# Side-chain swaps in a minibinder for an insect ferroxidase

The starting design was a 67-residue minibinder that laid two helices across the strands and neighbouring loops of a ferroxidase from Pterygota, the winged insects.

Target sequence: MAIVSLQVYLKTFTKPTKKEMEVVHVHHEPGPLTPLTYEQVCNDTLDSLSEYFEELVEKASHLKSADVSYSDGVLTVQFGVPYGTYVINRQVPNLQIWLSSPISGPKRYDFHNGCWMYRHDGVSLHELLNQEIPNIVNQDVDFFRCAYSGKSK

Starting binder: MSKKEKKRKIKFYKAIIKQHEDQYEGNKKKLAKTSDADLSEELRIKKEFIEFFIGKAKRKLAKVKAQ

Co-folded model of the target and the binder:
Amino acid sequence: MAIVSLQVYLKTFTKPTKKEMEVVHVHHEPGPLTPLTYEQVCNDTLDSLSEYFEELVEKASHLKSADVSYSDGVLTVQFGVPYGTYVINRQVPNLQIWLSSPISGPKRYDFHNGCWMYRHDGVSLHELLNQEIPNIVNQDVDFFRCAYSGKSK
Amino acid sequence: MSKKEKKRKIKFYKAIIKQHEDQYEGNKKKLAKTSDADLSEELRIKKEFIEFFIGKAKRKLAKVKAQ
């Protein structure tokens, strides 16, 4: 079957989904999120990331000043010096999640095939976090357990 | 808001601003060194993104200082 769990959506100003709108009839392929489904998918993504980050920082006793804050669509994970701060926020006009990583810098993620993908390297948000976070928290991590990671259990 | 909480928030937003200012300078150096069109476009997009976060953090810092 066509992958049709998501509805086709058109934006009013910017067209970051222009290449994703080429197949415009609903239910032909996984298309861009609608504003309604974007809100749910994005909020569930950030909620699950917030919960998991809180778990990780709680166990990371070497991070004395670590803090996780999630409000108004912005997830902020402060690891303290020398590690820095991750900022992960929803970007509603583009139907994206934006990441500011202290290690790899800023990235814009599009929702594609059940996960948040960075188009330039094909590495998802959750895979990037699996690559970067273990050495900060001194733990094995598995961000693929989080919502919309593309491999959620 | 307590004096301790206010100091903590100020320290936090200053740290975010510094982190992104350092990213901005690193991005600027990379942009100056590349002639590849695709990389240049990516670096310009990252510059705008970094500027967005710096502006947001500065506004938050100003609000905290005013409380």
């Amino acid at each position: 079957m066509a992958i049709v769990s998501l509805q086709v959506y058109l934006k009013t100003f910017t067209k970051p989904t222009k290449k994703e709108m080429e197949v415009v009839h609903v239910h032909h392929e996984p298309g861009p999120l609608t504003p309604l489904t974007y809100e749910q998918v994005c909020n569930d993504t950030l909620d699950s990331l917030s919960e998991y980050f809180e778990e990780l920082v709680e166990k990371a006793s070497h991070l004395k000043s670590a803090d996780v804050s999630y409000s108004d669509g912005v997830l902020t994970v402060q690891f303290g010096v020398p590690y820095g701060t991750y900022v992960i926020n929803r970007q509603v006009p583009n139907l994206q999640i934006w990441l500011s990583s202290p290690i790899s810098g800023p990235k814009r993620y599009d929702f594609h095939n059940g996960c948040w993908m960075y188009r330039h390297d094909g590495v998802s948000l959750h895979e990037l976090l699996n690559q970067e976070i273990p050495n900060i928290v001194n733990q094995d991590v598995d961000f693929f357990r989080c919502a919309y990671s593309g491999k959620s259990k | 808001m307590s004096k301790k909480e206010k100091k903590r928030k100020i320290k936090f937003y200053k740290a975010i601003i510094k982190q992104h200012e350092d990213q901005y300078e690193g991005n600027k150096k990379k942009l100056a060194k590349t002639s590849d069109a695709d990389l240049s476009e990516e670096l310009r997009i990252k510059k705008e993104f970094i500027e967005f976060f710096i502006g947001k953090a500065k506004r938050k810092l100003a609000k905290v200082k005013a409380q």

On the binder's first helix, Phe12 and Ile16 rested on the target's strands, while Gln19, His20 and Gln23 supplied hydrogen bonds. On the second, Phe49, Ile50, Phe52 and Phe53 covered a patch around target Val87, Trp98 and Pro106. Binder Glu42, Ile45 and Lys46 extended the contact toward target Arg108 and Tyr118.

All structures and outcomes here were computed rather than measured, with each change in binding reflecting how a structure prediction model judged the interface. Each variant was built on and compared with the template, meaning the best design up to that point.

## 1. I16N, Q23R and F53V

Binder Ile16 touched target Thr85, Gln23 hydrogen-bonded to the backbone of target Ser101, and Phe53 lay against target Val87 and Ser100. With all three swapped, the modelled interface deteriorated, and the binder could not be placed reliably. Lost nonpolar surface or a lost hydrogen bond could have been responsible.

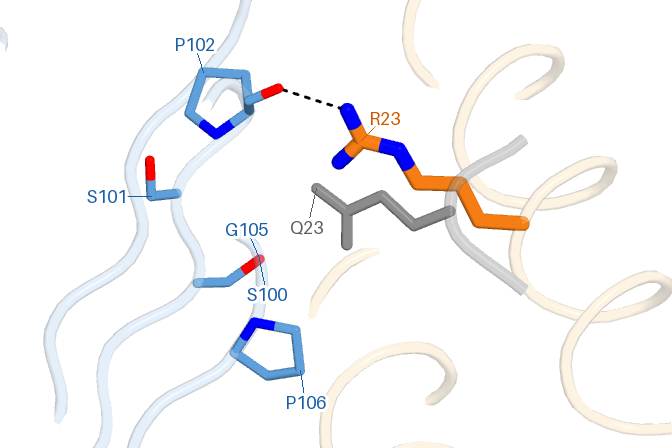
Q23R is shown with the old side chain in gray, the new one in orange, and target residues including Ser101 and Pro102 in blue. Dashes in these pictures mark polar contacts in a single prediction; a bond that most other predictions lack is treated as absent in the text.

## 2. Q23H

Histidine replaced Gln23, the first-helix residue bonded to the backbone of target Ser101. This swap alone made the modelled interface deteriorate, leaving the binder's position uncertain. Histidine can donate a hydrogen bond, but its rigid ring probably could not match the reach and angle of glutamine's amide.

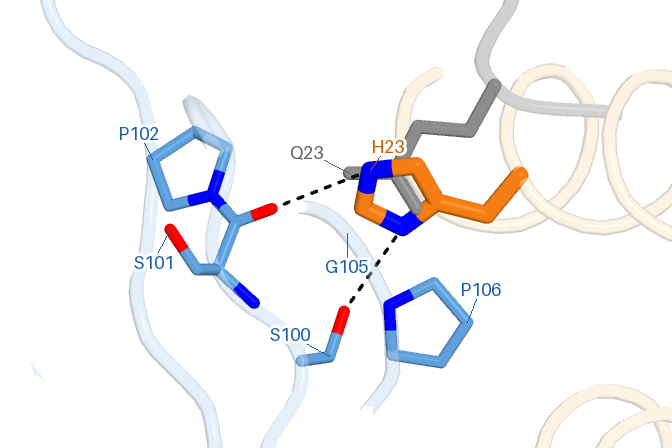
Q23H is shown beside target Ser100, Ser101 and Pro102.

## 3. F52L

Phe52, on the second helix, leaned against target Trp98 and was changed to leucine. The modelled interface deteriorated, and no dependable arrangement emerged. Since leucine is also hydrophobic, the size or flat shape of the ring may have mattered.

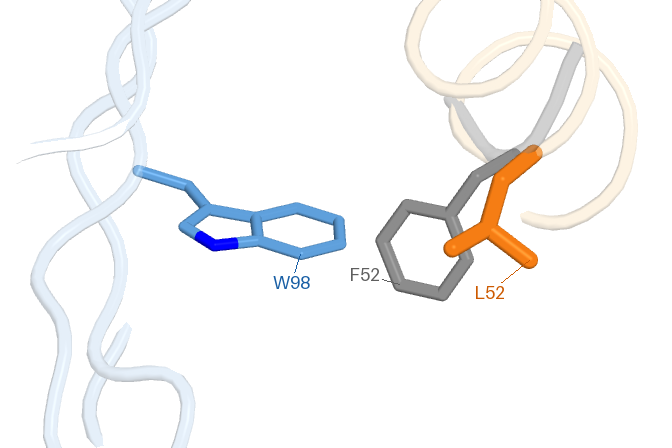
F52L is shown near target Trp98, with the variant laid onto the template's pose.

## 4. Q19S

Gln19, on the first helix, hydrogen-bonded to the backbone of target Thr85 and touched target Pro102. Serine in its place caused the modelled interface to deteriorate. The new contacts were unclear, but serine was probably too short to span that strand and loop.

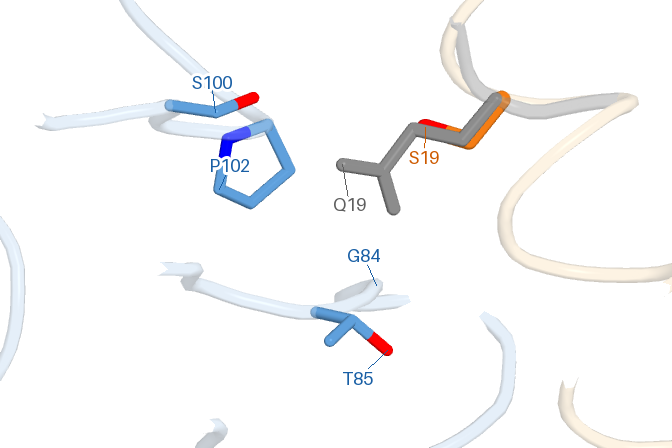
Q19S is shown near target Thr85 and Pro102, with the variant laid onto the template's pose.

## 5. Q19W

The same glutamine, between target Thr85 and Pro102, became tryptophan. The modelled interface deteriorated, with no trustworthy placement of the binder. That both a small and a large replacement fared poorly suggested a need for glutamine's particular length and amide group.

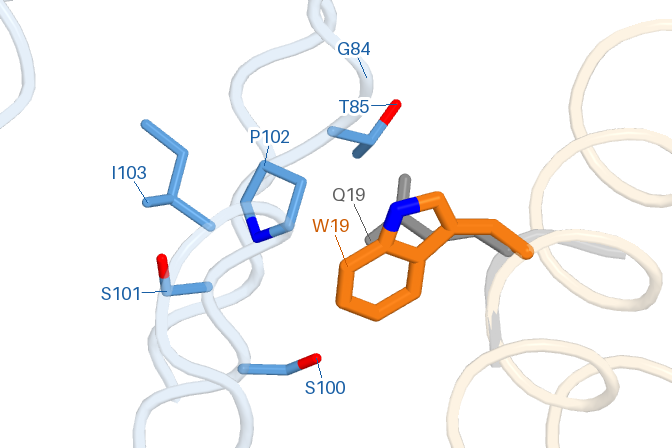
Q19W is overlaid on the template's pose near target Thr85, Pro102 and Ile103.

## 6. I16H, I45V and I50S

Binder Ile16, Ile45 and Ile50 touched target Thr85, Arg108 and Pro106, respectively. When they were swapped together, the modelled interface deteriorated and its geometry became doubtful. Polar residues at 16 and 50 may have removed useful hydrophobic contact, though no swap could be singled out.

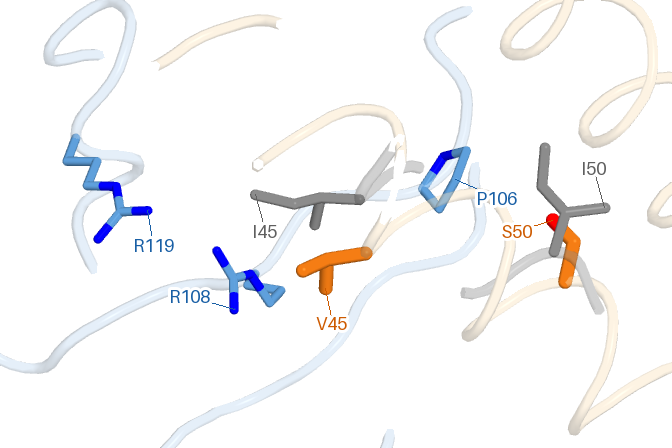
I45V and I50S are shown with target Pro106, Arg108 and Arg119.

## 7. F49Y and F52Y

Binder Phe49 nestled among target Trp98, Leu99, Pro106 and Lys107, and binder Phe52 also met Trp98. Adding a hydroxyl to each ring left the modelled interface essentially unchanged, so the template stayed. Tyr49 still touched target Trp98 and Pro106, whereas Tyr52 made no consistent contact. Retaining the rings may have preserved enough of the binder's surface shape.

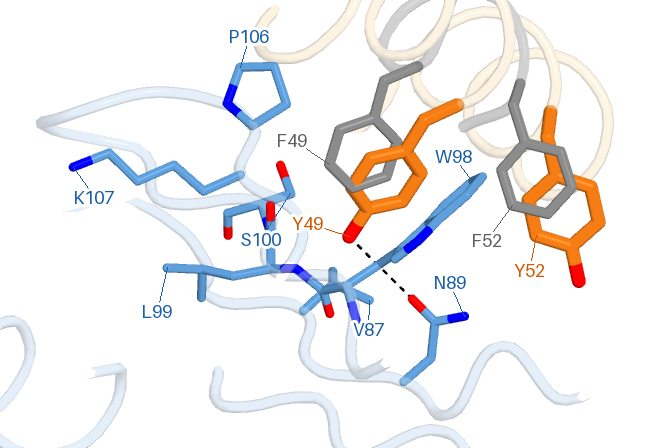
F49Y and F52Y are shown around target Trp98, Leu99 and Pro106.

## 8. F53L

Leucine took the place of Phe53, which reached from the second helix to target Val87 and Ser100. The modelled interface deteriorated, and the binder had no clear seat. In this template, the larger ring seemed to provide support on the strands that leucine could not.

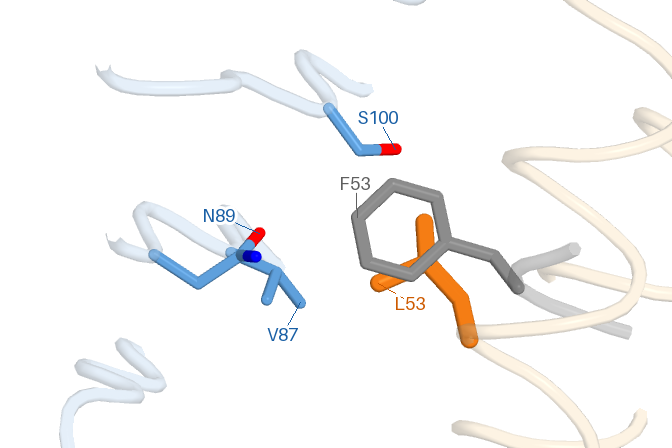
F53L is shown with target Val87, Asn89 and Ser100.

## 9. F12Y and Q23W

Both swaps enlarged first-helix residues: Phe12, which lay over target Thr76 and Gln78, and Gln23, which bonded to target Ser101. The result was a deterioration of the modelled interface, with contacts too uncertain to read. Losing the amide at 23 was a plausible cause, given Q23H, so the effect of Tyr12 remained unknown.

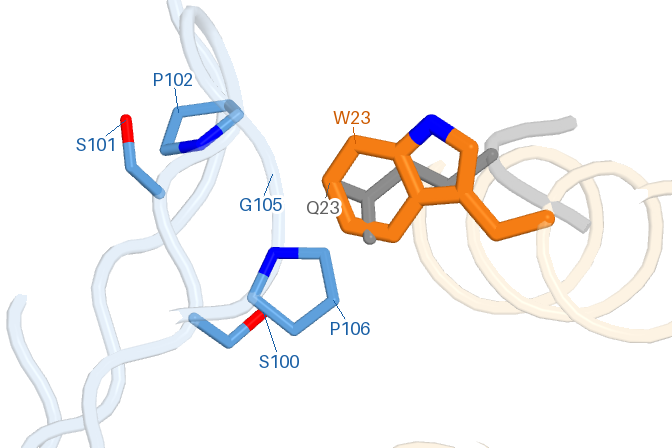
Q23W is shown beside target Ser101, Pro102 and Gly105.

## 10. Q23E and F49A

Gln23, the partner of target Ser101, became an acid, while Phe49, between target Trp98 and Pro106, was cut back to a methyl group. The modelled interface deteriorated, and the docking was unreliable. Either swap could explain this: charged glutamate cannot donate a hydrogen bond to a backbone carbonyl, and alanine would leave the nonpolar patch largely uncovered.

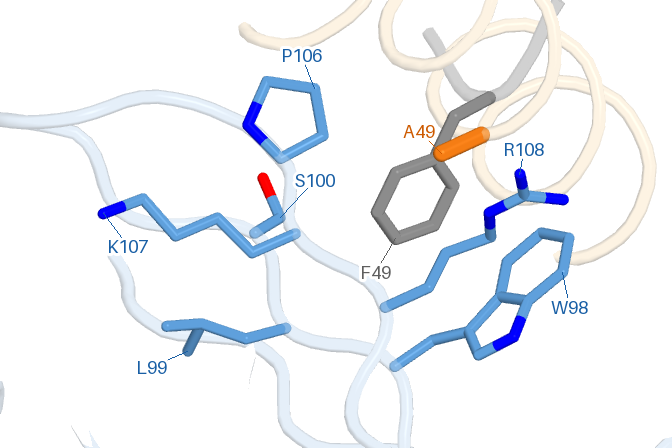
F49A is shown among target Trp98, Leu99, Pro106 and Lys107.

## 11. Q19N and F49D

This variant shortened Gln19, which reached target Thr85, and put aspartate where Phe49 met target Trp98 and Pro106. Together the swaps made the modelled interface deteriorate, with no convincing fit. Asparagine may have fallen short of the backbone, and burying a charge at 49 would probably have been costly.

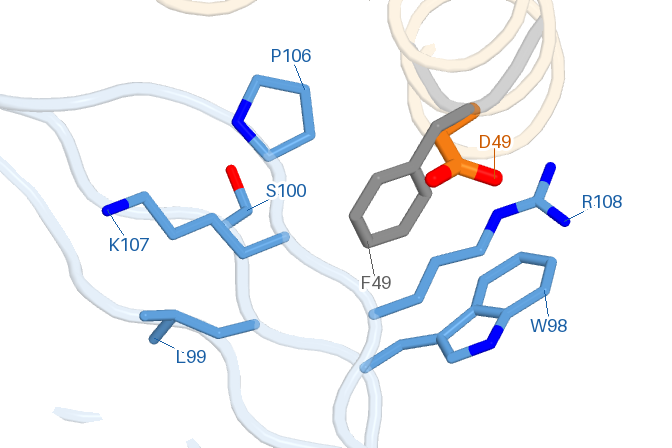
F49D is overlaid on the template's pose near target Trp98 and Pro106.

## 12. Q19R and K56M

Arginine replaced Gln19 beside target Thr85 and Pro102, and methionine replaced second-helix Lys56, which only grazed target Val74. The modelled interface deteriorated, and the binder's orientation was unresolved. The earlier swaps at 19 made loss of glutamine the likelier cause, although K56M was not tested alone.

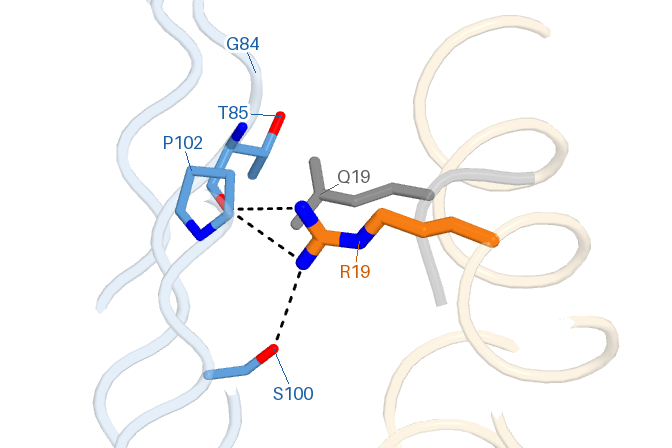
Q19R is shown with target Gly84, Thr85, Ser100 and Pro102.

## 13. H20W and Q23R

Binder His20 touched and hydrogen-bonded to target Ser100, next to the bond from binder Gln23 to target Ser101. With tryptophan and arginine installed, the modelled interface deteriorated and no contacts could be trusted. The bulkier pair may have disrupted these neighbouring hydrogen bonds.

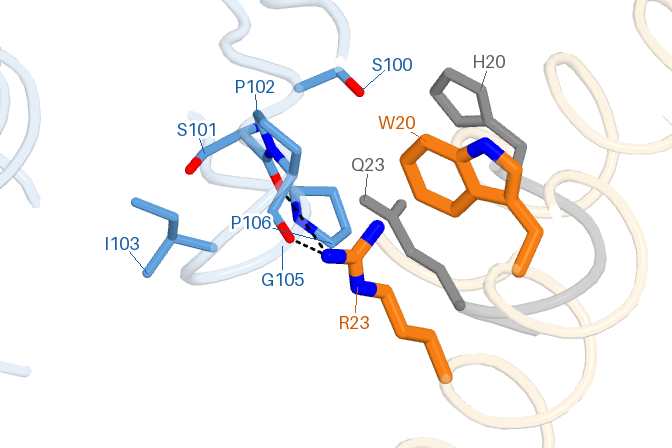
H20W and Q23R are shown near target Ser100, Ser101 and Pro102.

## 14. I45E

Ile45, on the second helix, rested against target Arg108 and was swapped for glutamate. The modelled interface improved greatly, and this variant became the template.

Glu45 formed a salt bridge with target Arg119 and a hydrogen bond with target His120. Nearby, binder Glu42 settled against target Tyr118, and binder Lys46 gained a hydrogen bond to the backbone of target Ser104. Isoleucine had offered this basic region only a nonpolar surface, whereas a carboxylate could complement its charge and accept hydrogen bonds. That match probably helped seat the adjoining stretch of helix too.

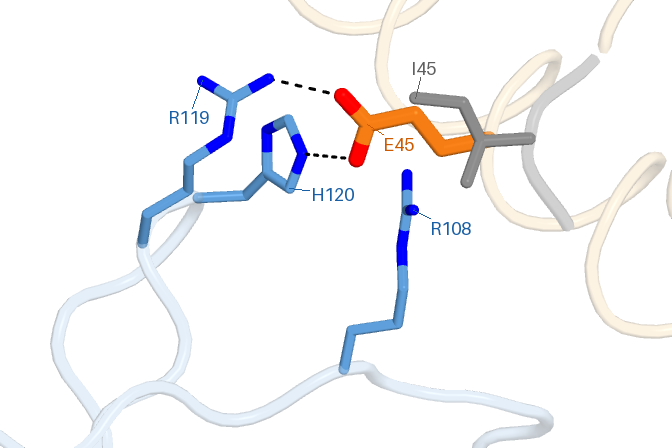
I45E is shown with target Arg108, Arg119 and His120.

## 15. E42D and K46Q

Binder Glu42 hydrogen-bonded to target Tyr118 and lay against both it and His120. Binder Lys46 bonded to the backbone of target Ser104 and touched Pro106. On swapping the pair, the modelled interface deteriorated.

Asp42 kept the hydrogen bond and the His120 contact but no longer lay against Tyr118. Gln46 still touched Pro106 but lost the bond to Ser104. Both replacements were shorter, so reach may have mattered, as may the lysine's charge.

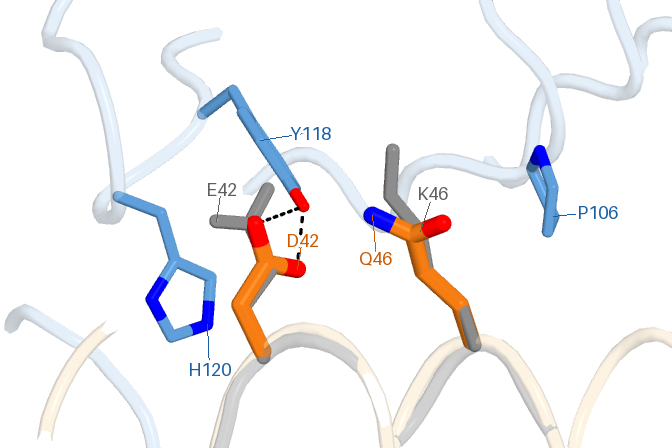
E42D and K46Q are shown with target Pro106, Tyr118 and His120, with the old binder laid onto the new pose.

## 16. F52Y and F53T

In the current template, binder Phe52 still touched target Trp98, but Phe53 no longer had a consistent partner. Tyrosine and threonine at these positions improved the modelled interface, and both were carried forward.

Tyr52 stayed against Trp98, Thr53 made no lasting contact, and binder Lys46 gained a hydrogen bond to the backbone of target Pro106. Contacts at the swapped positions did not explain the gain. The ring at 53 may have been easier to spare than in variant 8 because it was now disengaged.

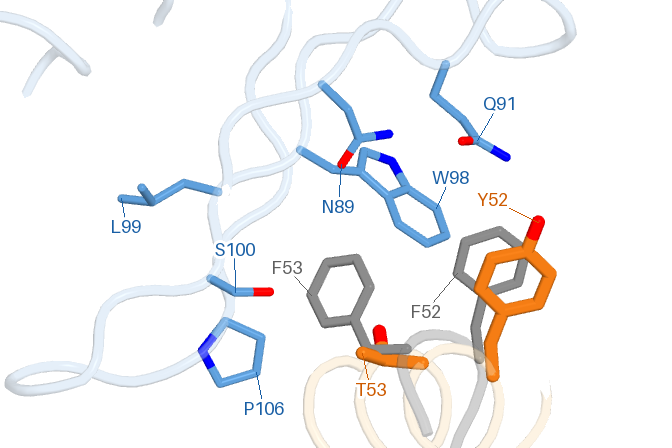
F52Y and F53T are shown near target Asn89, Trp98 and Ser100.

## 17. F12S and E42S

Serine replaced both Phe12, over target Thr76 and Gln78, and Glu42, against target Tyr118 and His120. The modelled interface deteriorated sharply, and the binder could no longer be positioned with confidence. Each helix probably lost a support, though their shares of the damage could not be separated.

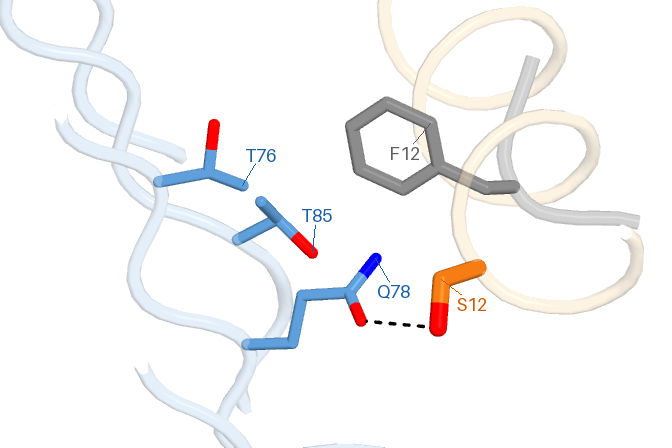
F12S is shown with target Thr76, Gln78 and Thr85.

## 18. I50L

Ile50, on the second helix against target Pro106, became its isomer leucine. An improvement in the modelled interface made this the new template. Leu50 kept the proline contact, and binder Ile16 now also reached target Val87. Moving the side-chain branch away from the backbone may have let the helices settle more snugly, and leucine generally suits helices better.

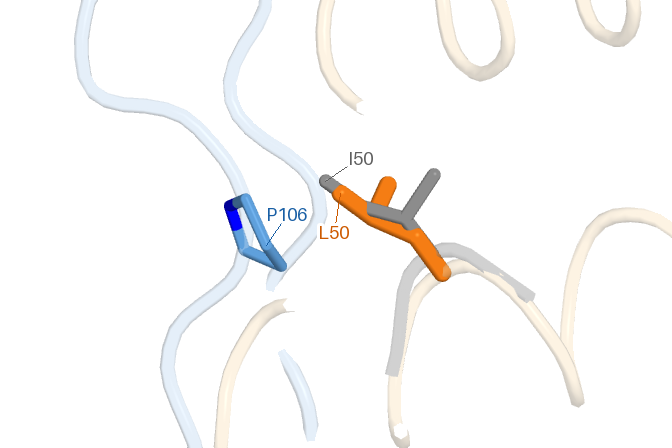
I50L is shown beside target Pro106.

## 19. I16L, F49L and T53F

Binder Ile16 touched target Thr85 and Val87, Phe49 met target Trp98, Leu99, Pro106 and Arg108, and Thr53 only brushed target Trp98. With leucines at 16 and 49 and phenylalanine back at 53, the modelled interface improved, and all three swaps were kept.

Leu16 retained the same partners, and Leu49 contacted target Trp98, Pro106, Lys107 and Arg108. Phe53 spread across target Val87, Trp98, Leu99, Ser100 and Pro106. Binder Phe12 gained contact with target Thr85, and Tyr52 hydrogen-bonded to target Asn89. In exchange, binder His20 lost its close packing with target Ser100, and Glu45 lost a backbone hydrogen bond to target Arg108. A smaller residue at 49 may have made room for the ring at 53, but no swap was isolated.

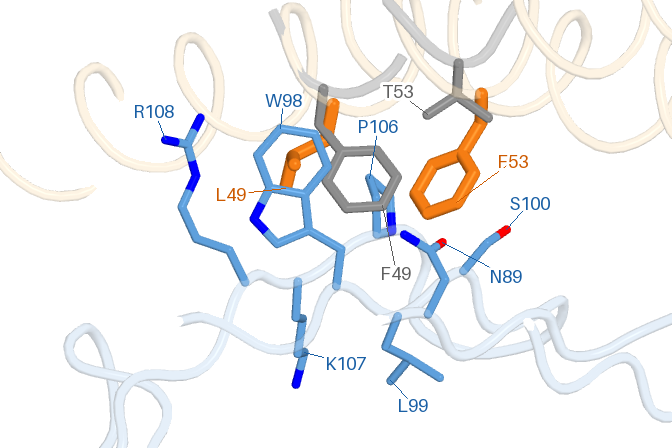
F49L and T53F are shown among target Trp98, Leu99, Ser100 and Pro106.

## The resulting design and the target's preferences

Variant 19 was the best overall, with a confidently modelled interface that was greatly improved over the start. It differed from the starting design by I16L, I45E, F49L, I50L and F52Y.

Final binder: MSKKEKKRKIKFYKALIKQHEDQYEGNKKKLAKTSDADLSEELREKKELLEYFIGKAKRKLAKVKAQ

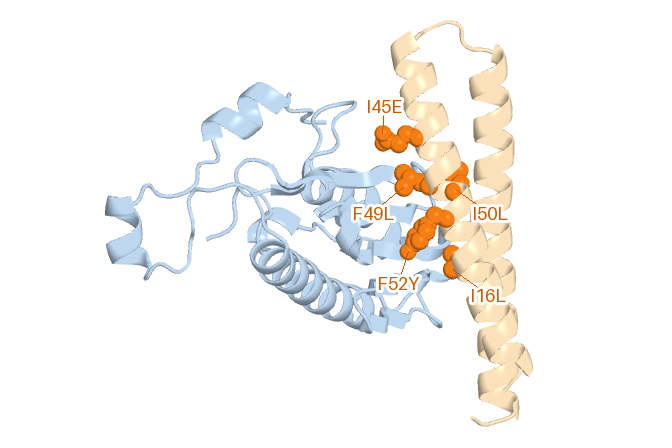
The whole final complex is shown with the target in pale blue, the binder in pale orange, and side chains that differ from the start as orange spheres.

The predictions favored acidic residues facing the target's basic region. The clearest case was binder Glu45, paired with target Arg119 and His120. Binder Glu41 and Glu48 also formed salt bridges in the final model, to target Arg119 and Arg108 respectively, though neither was varied. The long Glu42 and Lys46 were preferred to a shorter pair.

Over target Val87, Trp98 and Pro106, the predictions favored a fitted hydrophobic cluster: binder Leu49 and Leu50 beside aromatic Tyr52 and Phe53, with the value of Phe53 apparently depending on its surroundings. On the first helix, they favored nonpolar Phe12 and Leu16 on the strands, and Gln19, His20 and Gln23 for hydrogen bonds to target Thr85 and the stretch from Ser100 to Pro102.

The clearest changes to avoid, judging by single swaps in the starting model, were replacing either glutamine or putting leucine at 52 or 53. Combined swaps also argued, less directly, against alanine or aspartate at 49, polar residues at 16 and 50, and serines at 12 and 42.